Heavy- and light-chain substitutions in an antibody Fv against a DUF433 domain-containing protein

This site asks a binder to do two kinds of chemistry at once. Greasy helix faces want close-fitting nonpolar side chains, but two acidic residues sit among them, and a short loop between helices offers mostly backbone to hold on to. The target is a bacterial DUF433 domain-containing protein, and the binder is an antibody Fv. The structures are computed models, and whether a substitution helped, hurt or left binding alone was also judged by computation, not measured.

Target sequence: MTLSTTIYPYITANKTILGGVPIIEGTRISVRAIAGYYQMGMSVDEILAILSHLRPSQVLSALAYYFDHQQKIDQDLANASDAEFWKSQVLIYP
Starting binder, heavy then light chain: VH: EVKLEESGGGLVQPGRSMKLSCVASGFDFGLKTMNWVRQSPEKGLEWIAQIRDFVRKYETYYSDSVKGRFTISRDDSKSSVYLQMKNLRSEDMGIYYCTWGGSGSGNWGQGTSVTVSS VL: DVVMTQTPLSLPVSLGDQASISCRSSQSLELPPGLNKLHWYLQKPGQSPKLLIHRATNRASGVPDRFSGSGSGTDFTLKISRVEAEDLGVYFCSQSLGPPITFGGGTKLELK

Predicted structure:
Amino acid sequence: MTLSTTIYPYITANKTILGGVPIIEGTRISVRAIAGYYQMGMSVDEILAILSHLRPSQVLSALAYYFDHQQKIDQDLANASDAEFWKSQVLIYP
Amino acid sequence: EVKLEESGGGLVQPGRSMKLSCVASGFDFGLKTMNWVRQSPEKGLEWIAQIRDFVRKYETYYSDSVKGRFTISRDDSKSSVYLQMKNLRSEDMGIYYCTWGGSGSGNWGQGTSVTVSS
Amino acid sequence: DVVMTQTPLSLPVSLGDQASISCRSSQSLELPPGLNKLHWYLQKPGQSPKLLIHRATNRASGVPDRFSGSGSGTDFTLKISRVEAEDLGVYFCSQSLGPPITFGGGTKLELK
Repeated sequence: MTLSTTIYPYITANKTILGGVPIIEGTRISVRAIAGYYQMGMSVDEILAILSHLRPSQVLSALAYYFDHQQKIDQDLANASDAEFWKSQVLIYP
Repeated sequence: EVKLEESGGGLVQPGRSMKLSCVASGFDFGLKTMNWVRQSPEKGLEWIAQIRDFVRKYETYYSDSVKGRFTISRDDSKSSVYLQMKNLRSEDMGIYYCTWGGSGSGNWGQGTSVTVSS
Repeated sequence: DVVMTQTPLSLPVSLGDQASISCRSSQSLELPPGLNKLHWYLQKPGQSPKLLIHRATNRASGVPDRFSGSGSGTDFTLKISRVEAEDLGVYFCSQSLGPPITFGGGTKLELK
């Protein structure tokens, strides 16, 4: 049963962007990247300092998505090579 | 304008207790990591304690020099951070600053002086 | 704990000189994607420390462009292209990789 596709504001997927992983709408910043920063011990203010074009609501929505899908996203993080994962984050760095 | 104002310092005897307060304004306090840092002539700048925001579940961290004696806490409704200092020692003497930010973008207050003397 | 080593401890200058201050860390401060958790502060006499540079190279708001930061990993430098009287004081570096946060011992910039 799917009651709504808008449970997580600002979170979307586009198959032409990072293979269709969940991203922050209008960016190439994935939920997985935000989750990675969180797993490194960063607070929301630290993430916003790095990704300064984002609003607190966007980061919080990405984290909400992550917490509801932790097992899958943690597996995705574990499966990606550290270098390959972080290269994709650097390439979209403004 | 970002402001941080520390208070509660003063003269205290060894073994006694003191509570410092810091009131913040001009920024979104609830999402900020908050720290206490002290400065003394002999040790320079020394980080003392940190408290994270609600997303990090208000986790706390302490330097080894104060662990078990000092407690950091916050009240987001008052935009305030506190440092409860127990069993004070002469080496705890110094100027105590509150500061925000884990990324180094943080501001520092003016400091409050703590003198530990018998 | 990450040890932060500043050199020199004292840096006598004449006004108008270029000044250079070094900060070295006992372990890399670099996180992906090239984020260096190294910061510089100036403490003028009688004042609290004020942020000059965050994340190794980014000047804080209101900091003149004569201040510049460089370096990565374990070796970092703060440069002042033309020292002015208002620049005198003690400079500190710090790392914020994680608790504990640690500071360098300071570099006193003073007139010859």

Binder residues carry the prefix H: or L:, target residues carry none, and numbering runs sequentially along each chain. In the starting model, H:L31 and H:V55 lay against V44, while H:K32 and H:T33 sat by D45. H:R52 and H:R56 reached the backbone of the Y38–M42 stretch. On the light chain, L:L31, L:P32, L:P33 and L:L35 covered M40, W86, V90 and I50, and L:K37 paired with E46. Each variant below was built on the working design, which changed only when a variant was predicted to bind better.

H:R56Q + H:G102Y was worth a look, because it was predicted to impair binding to the target. H:R56, in CDR-H2, had hydrogen-bonded to the backbone of Y38 and M42 and lain against Y38, G41 and S43. H:G102, in CDR-H3, only grazed D45 and E46. Neither new side chain could be placed dependably. Glutamine's shorter, uncharged side chain may have replaced arginine poorly, but the tyrosine arrived with it, so the loss can't be assigned.

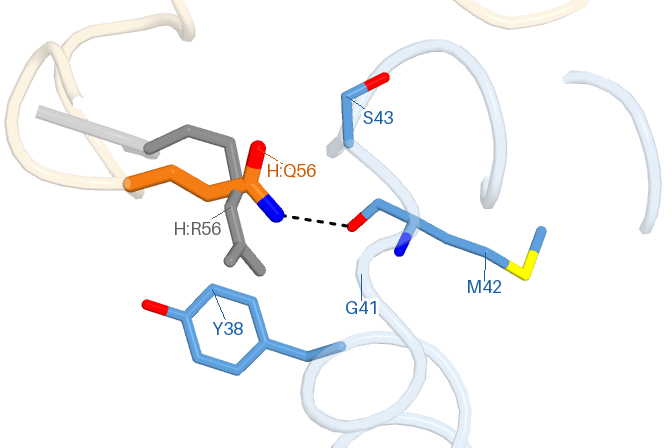
H:R56Q beside target residues Y38, G41, M42 and S43, with the old side chain gray, the new one orange and the target blue. Here and below, any dashes link polar atoms that lie close in one sampled model; the description keeps to bonds found in a majority of the models.

Under H:V55I + H:R56Y, predicted binding to the target was far worse. Both residues are in CDR-H2, where H:V55 had rested on V44 and H:R56 had held the Y38 and M42 backbone. The model gave no trustworthy position for either replacement. Both new side chains differ in shape from the old ones, and tyrosine also gives up arginine's charge, so a poor fit is a reasonable guess. The pair alone doesn't show which change cost more.

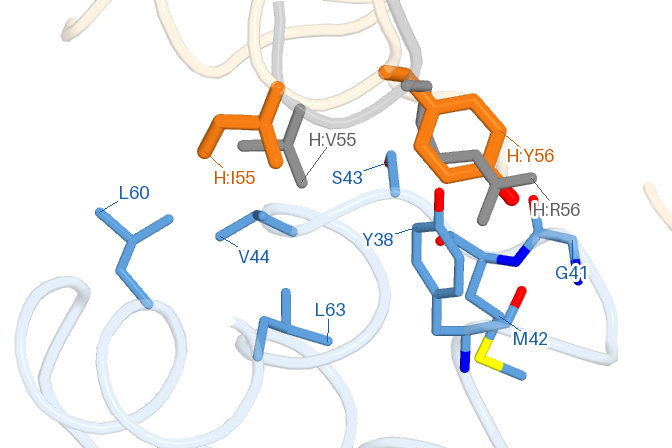
H:V55I and H:R56Y, laid onto the earlier design's pose, near Y38, G41, M42, S43, V44, L60 and L63.

Predicted binding strength for the H:V55I variant seemed lower than for the working design. This tested the isoleucine without the tyrosine. Valine's contact with V44 was replaced by a side chain with no reliable placement. Isoleucine is just as greasy but one carbon larger, so the likely problem was room, not polarity. The drop was smaller than for the pair, which suggests that H:R56Y added harm of its own.

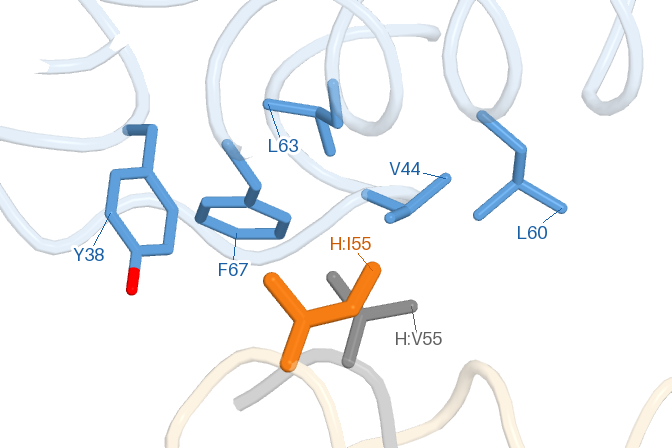
H:V55I near Y38, V44, L60, L63 and F67.

Binding of this binder to the target, given H:G30S + L:P32I, was predicted to rise, and both substitutions were carried forward. H:30, in CDR-H1, had no steady target contact before or after. L:32, in CDR-L1, changed more: proline had touched only W86, whereas isoleucine reached M40, W86 and V90. L:P33 also came to rest on A83. Isoleucine's larger nonpolar side chain probably suited this greasy patch, although the serine was never tested apart from it.

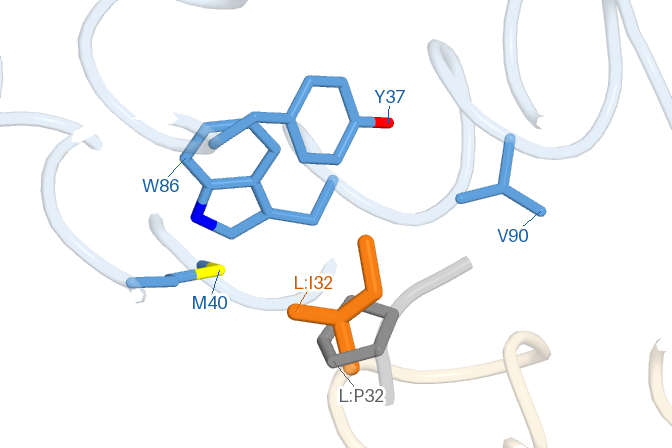
L:P32I near Y37, M40, W86 and V90.

H:D53G + L:P33S was worth a look, because it was predicted to impair binding badly. H:D53, in CDR-H2, sat near D45, an uncomfortable pairing of like charges, and L:P33 lay on A83. Neither glycine nor serine gave a dependable pose. Removing the repulsion might have been expected to help, so the contacts don't explain the result. Serine is more polar than proline and may have suited A83 less, but the two effects can't be separated here.

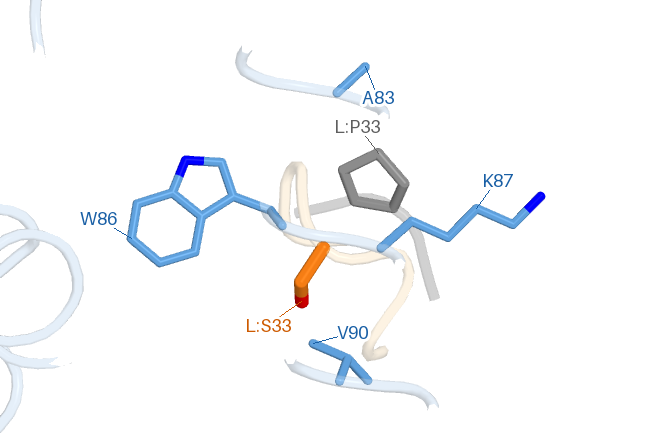
L:P33S, laid onto the earlier design's pose, near A83, W86, K87 and V90.

Under H:R52K + L:P33T, predicted binding to the target was far worse, though the new contacts looked respectable. In CDR-H2, H:K52 kept the hydrogen bond to the G41 backbone and added a salt bridge with E46. L:T33 touched Y37, W86 and V90 in place of A83, which L:I32 now covered. Against that, H:R56 let go of the M42 backbone, and L:L31 and L:I32 both left M40. Lost nonpolar cover over M40 may have contributed, but it hardly accounts for so large a fall.

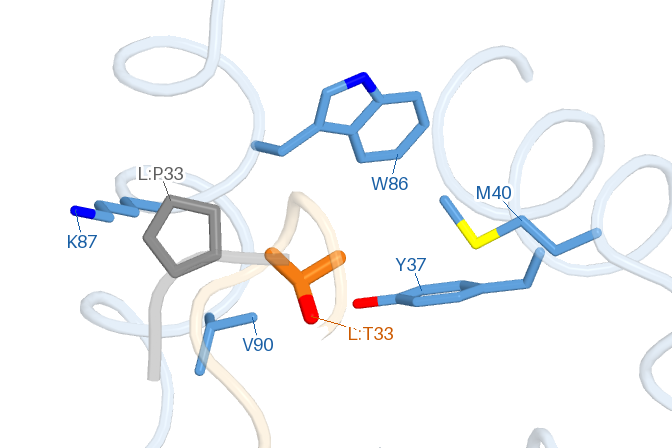
L:P33T, with the old binder laid onto the new pose, near Y37, M40, W86, K87 and V90.

Predicted binding strength for the H:G101P variant seemed level with the working design, which was kept. Glycine 101, in CDR-H3, had only brushed D45, and proline made no steady contact. The neighbors rearranged: H:K32 formed a salt bridge with D45 and H:V55 reached Y38 and F67, while H:T33 lost its hydrogen bonds to S43 and D45 and H:R56 left S43. The gains and losses may simply have cancelled.

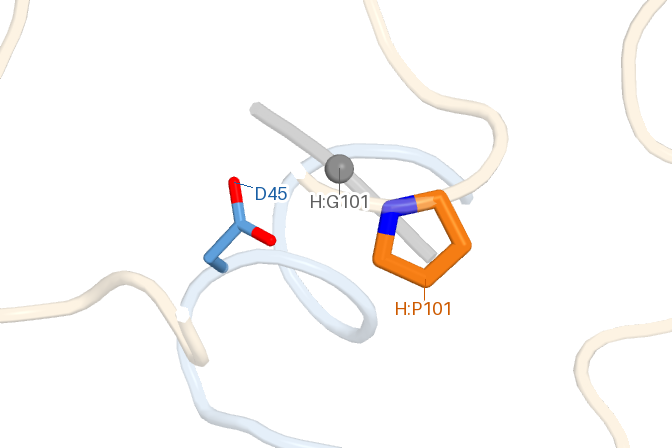
H:G101P near D45.

Binding of this binder to the target, given H:D53T, was predicted to drop sharply. Here position 53 changed alone. Threonine removed the negative charge that had sat close to D45, yet no reliable pose came back. Relief from like-charge repulsion was evidently not what this position needed. The aspartate may do something that its listed contact doesn't reveal.

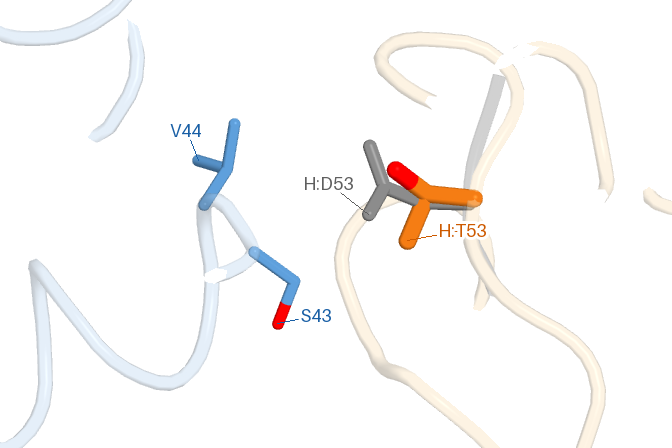
H:D53T, laid onto the earlier design's pose, near S43 and V44.

H:D53S was worth a look, because it too was predicted to impair binding severely. Serine is smaller than threonine and, like it, uncharged, and again the model found no position to trust. Since two small hydroxyl side chains failed alike, the missing carboxylate is a better suspect than excess bulk, but the proximity to D45 still gives no direct explanation.

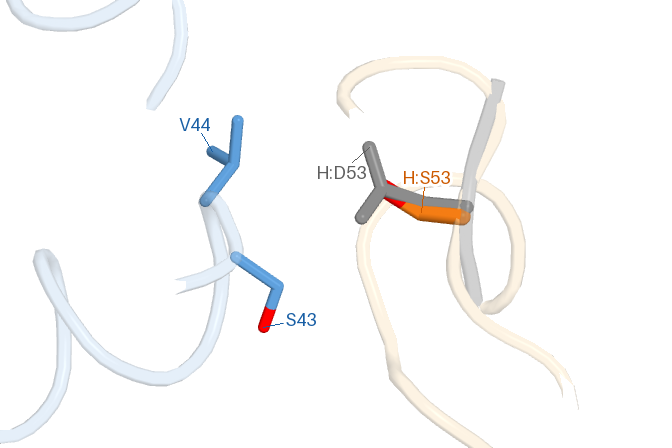
H:D53S, laid onto the earlier design's pose, near S43 and V44.

Under H:R56H + H:G102V, predicted binding to the target was better, and both substitutions joined the working design. H:H56 kept a hydrogen bond to the Y38 backbone and its contacts with Y38 and G41, but gave up the M42 backbone and S43. H:V102 now lay against E46. Around them, H:L31 gained a backbone-to-backbone hydrogen bond with D45, H:K32 a salt bridge with D45, and H:D53 a contact with S43. H:T33 lost its bonds to S43 and D45, and H:R52 its bond to the G41 backbone. The new charge pairing at D45 may have helped; credit can't be split between the two substitutions.

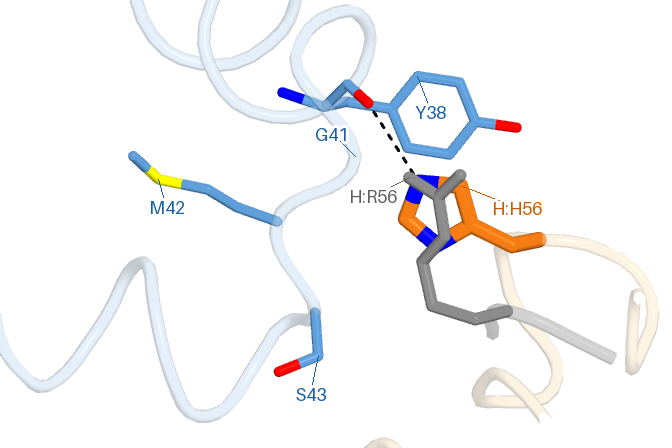
H:R56H near Y38, G41, M42 and S43.

Predicted binding strength for the L:R55W variant seemed lower than for the working design. In CDR-L2, arginine had rested on I50, and tryptophan covered both I50 and M42. H:R52 also regained the G41 backbone, but the salt bridge between H:K32 and D45 and the contact of H:D53 with S43 disappeared. The added aromatic surface probably didn't repay the lost charge pairing.

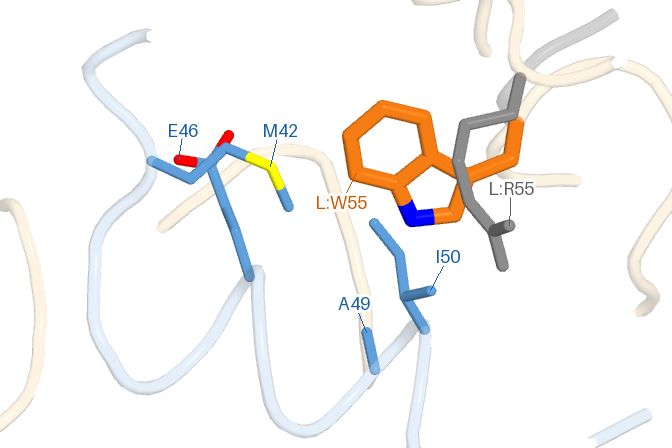
L:R55W near M42, E46, A49 and I50.

Binding of this binder to the target, given H:H56K, was predicted to drop steeply. Lysine held the Y38 backbone and stayed against Y38, but left G41. H:R52 recovered its bond to the G41 backbone, while H:L31 lost its backbone hydrogen bond with D45 and H:D53 lost both S43 and a hydrogen bond to the V44 backbone. Lysine has no ring to set against Y38, which may be part of the reason; the lost neighboring bonds look at least as important.

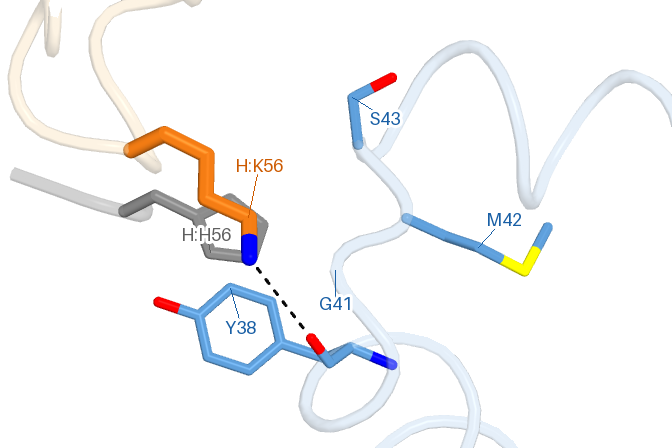
H:H56K near Y38, G41, M42 and S43.

H:V102L was worth a look, because it wasn't predicted to move binding to the target, and the valine stayed. Leucine, in CDR-H3, lost the contact with E46 and found no steady one of its own. Meanwhile H:S105 gained a hydrogen bond to D45 and L:I32 a contact with V90. A nonpolar side chain against a charged glutamate was probably worth little to begin with.

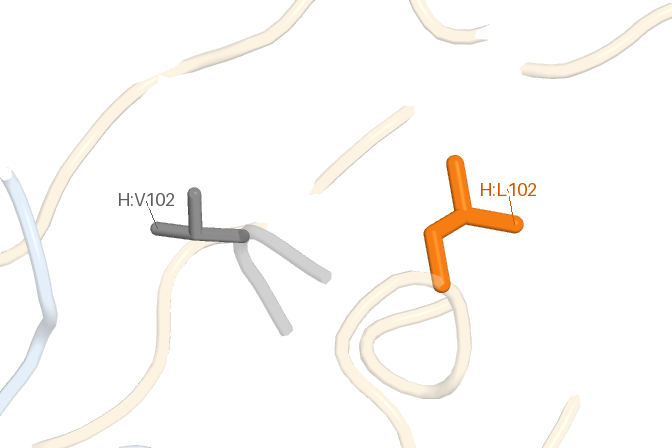
H:V102L, with the old binder laid onto the new pose and no target residue close enough to be drawn.

Under H:V55W + H:V102G, predicted binding to the target was far worse. By this stage H:V55 made a backbone hydrogen bond to Y38 and its side chain lay among Y38, V44 and L63, while H:V102 touched E46. Neither replacement settled into a credible pose. Tryptophan is much larger than valine and may not have fitted the pocket, in keeping with the earlier isoleucine result, though the glycine may have contributed.

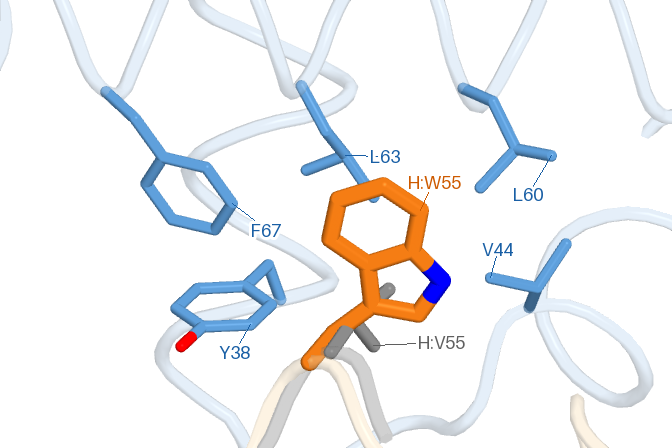
H:V55W, laid onto the earlier design's pose, near Y38, V44, L60, L63 and F67.

Predicted binding strength for the H:T33A + H:H56N variant seemed far lower than for the working design. H:T33 had no more than skimmed S43, whereas H:H56 held the Y38 backbone and lay on Y38 and G41. No dependable placement emerged for alanine or asparagine. Asparagine is polar but lacks histidine's ring, so weaker cover of Y38 is a plausible cause, with the alanine's share unknown.

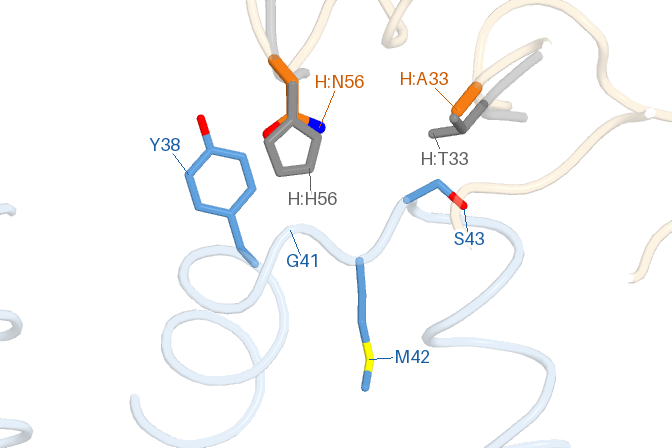
H:T33A and H:H56N, laid onto the earlier design's pose, near Y38, G41, M42 and S43.

Binding of this binder to the target, given H:H56Y + H:V102S, was predicted to drop heavily. Locally, both seemed well placed: H:Y56 touched Y38, M42 and S43 and hydrogen-bonded to the M42 backbone, H:S102 hydrogen-bonded to E46, and H:R52 regained the G41 backbone. But the Y38 backbone bond was gone, as were the H:L31 bond with D45 and the H:D53 contacts with S43 and the V44 backbone. Tyrosine's greater size may have displaced these neighbors.

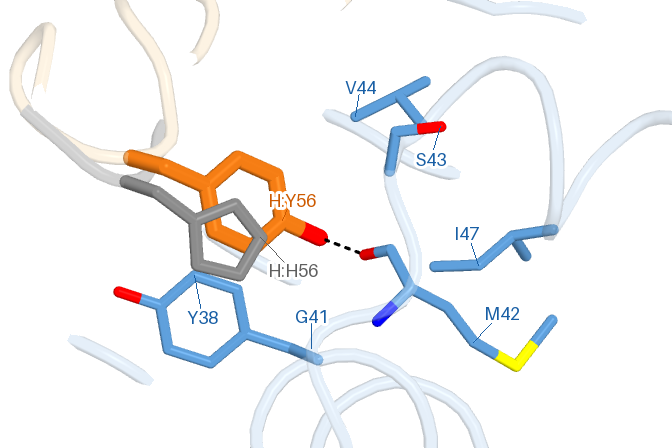
H:H56Y near Y38, G41, M42, S43, V44 and I47.

H:G101P was worth a look in this new setting, because it was now predicted to improve binding to the target, and it was carried forward. Position 101 had no steady contact with either residue, and the one recorded gain was distant, L:I32 against V90. Proline restricts the backbone, so a steadier CDR-H3 is possible, but the contacts explain little. The same substitution had made no difference before histidine 56 and valine 102 were in place.

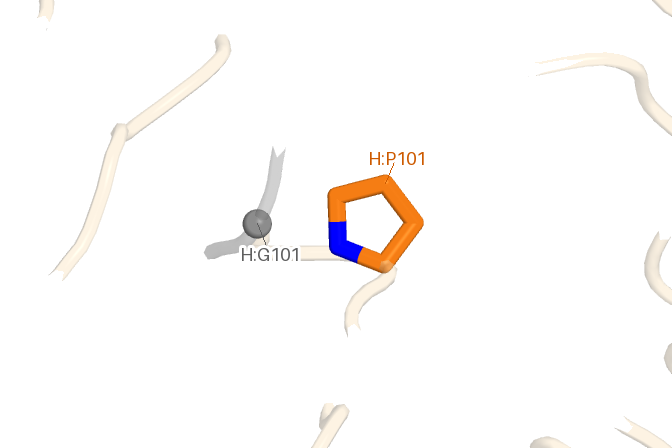
H:G101P, with the old binder laid onto the new pose and no target residue close enough to be drawn.

Under H:L31I + H:F54H, predicted binding to the target was worse. In CDR-H1, isoleucine kept V44 and the backbone bond with D45 but lost P56. In CDR-H2, phenylalanine had covered L60, and histidine made no steady contact. H:R52 also left G41, and L:P33 left A83. Exchanging a greasy ring for a more polar one beside L60 probably hurt, though the isoleucine may share the blame.

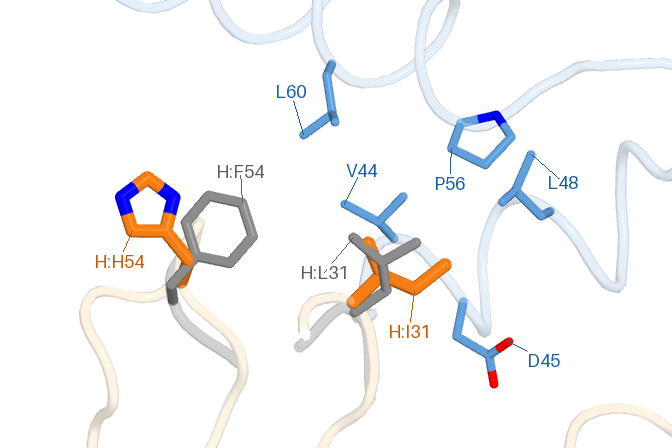
H:L31I and H:F54H near V44, D45, L48, P56 and L60.

The best design overall therefore combined H:G30S, H:R56H, H:G101P, H:G102V and L:P32I. It was predicted to bind far better than the starting binder, with a confidently modelled interface.

Final binder, heavy then light chain: VH: EVKLEESGGGLVQPGRSMKLSCVASGFDFSLKTMNWVRQSPEKGLEWIAQIRDFVHKYETYYSDSVKGRFTISRDDSKSSVYLQMKNLRSEDMGIYYCTWPVSGSGNWGQGTSVTVSS VL: DVVMTQTPLSLPVSLGDQASISCRSSQSLELIPGLNKLHWYLQKPGQSPKLLIHRATNRASGVPDRFSGSGSGTDFTLKISRVEAEDLGVYFCSQSLGPPITFGGGTKLELK

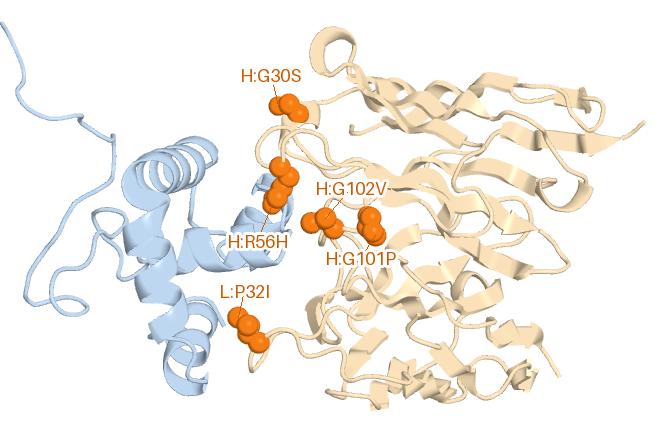
The whole final complex, target pale blue and binder pale orange, with the side chains that differ from the start as orange spheres.

What this target wants, as far as the predictions show, is a snug CDR-H2 against the Y38–V44 stretch and a greasy CDR-L1 against the far helix. At H:55 they favor valine: isoleucine alone was worse, and tryptophan failed in company. At H:56 they favor histidine, which can bond to the Y38 backbone while lying on Y38. Lysine alone was far worse; glutamine, asparagine and tyrosine also lost, but always beside another change, and histidine itself arrived with H:G102V. At H:53 they favor keeping aspartate, despite D45 nearby, since serine and threonine each failed alone; in the final model it bonds to the V44 backbone.

Around D45, a positive side chain at H:32 and the backbone of H:31 both make contact. Leucine at H:31 and phenylalanine at H:54 cover V44, P56 and L60, and replacing both together cost binding. On the light chain, a branched nonpolar residue at L:32 suits M40, W86 and V90, though its benefit came alongside H:G30S. Proline at L:33 is best left alone, with the caution that serine and threonine were tried only in pairs. Arginine at L:55 is preferred to tryptophan. In CDR-H3, proline at 101 helped only in the later design, and valine and leucine at 102 were equivalent. The broader lesson is to avoid bulk in CDR-H2 and to distrust a new contact that costs its neighbors theirs.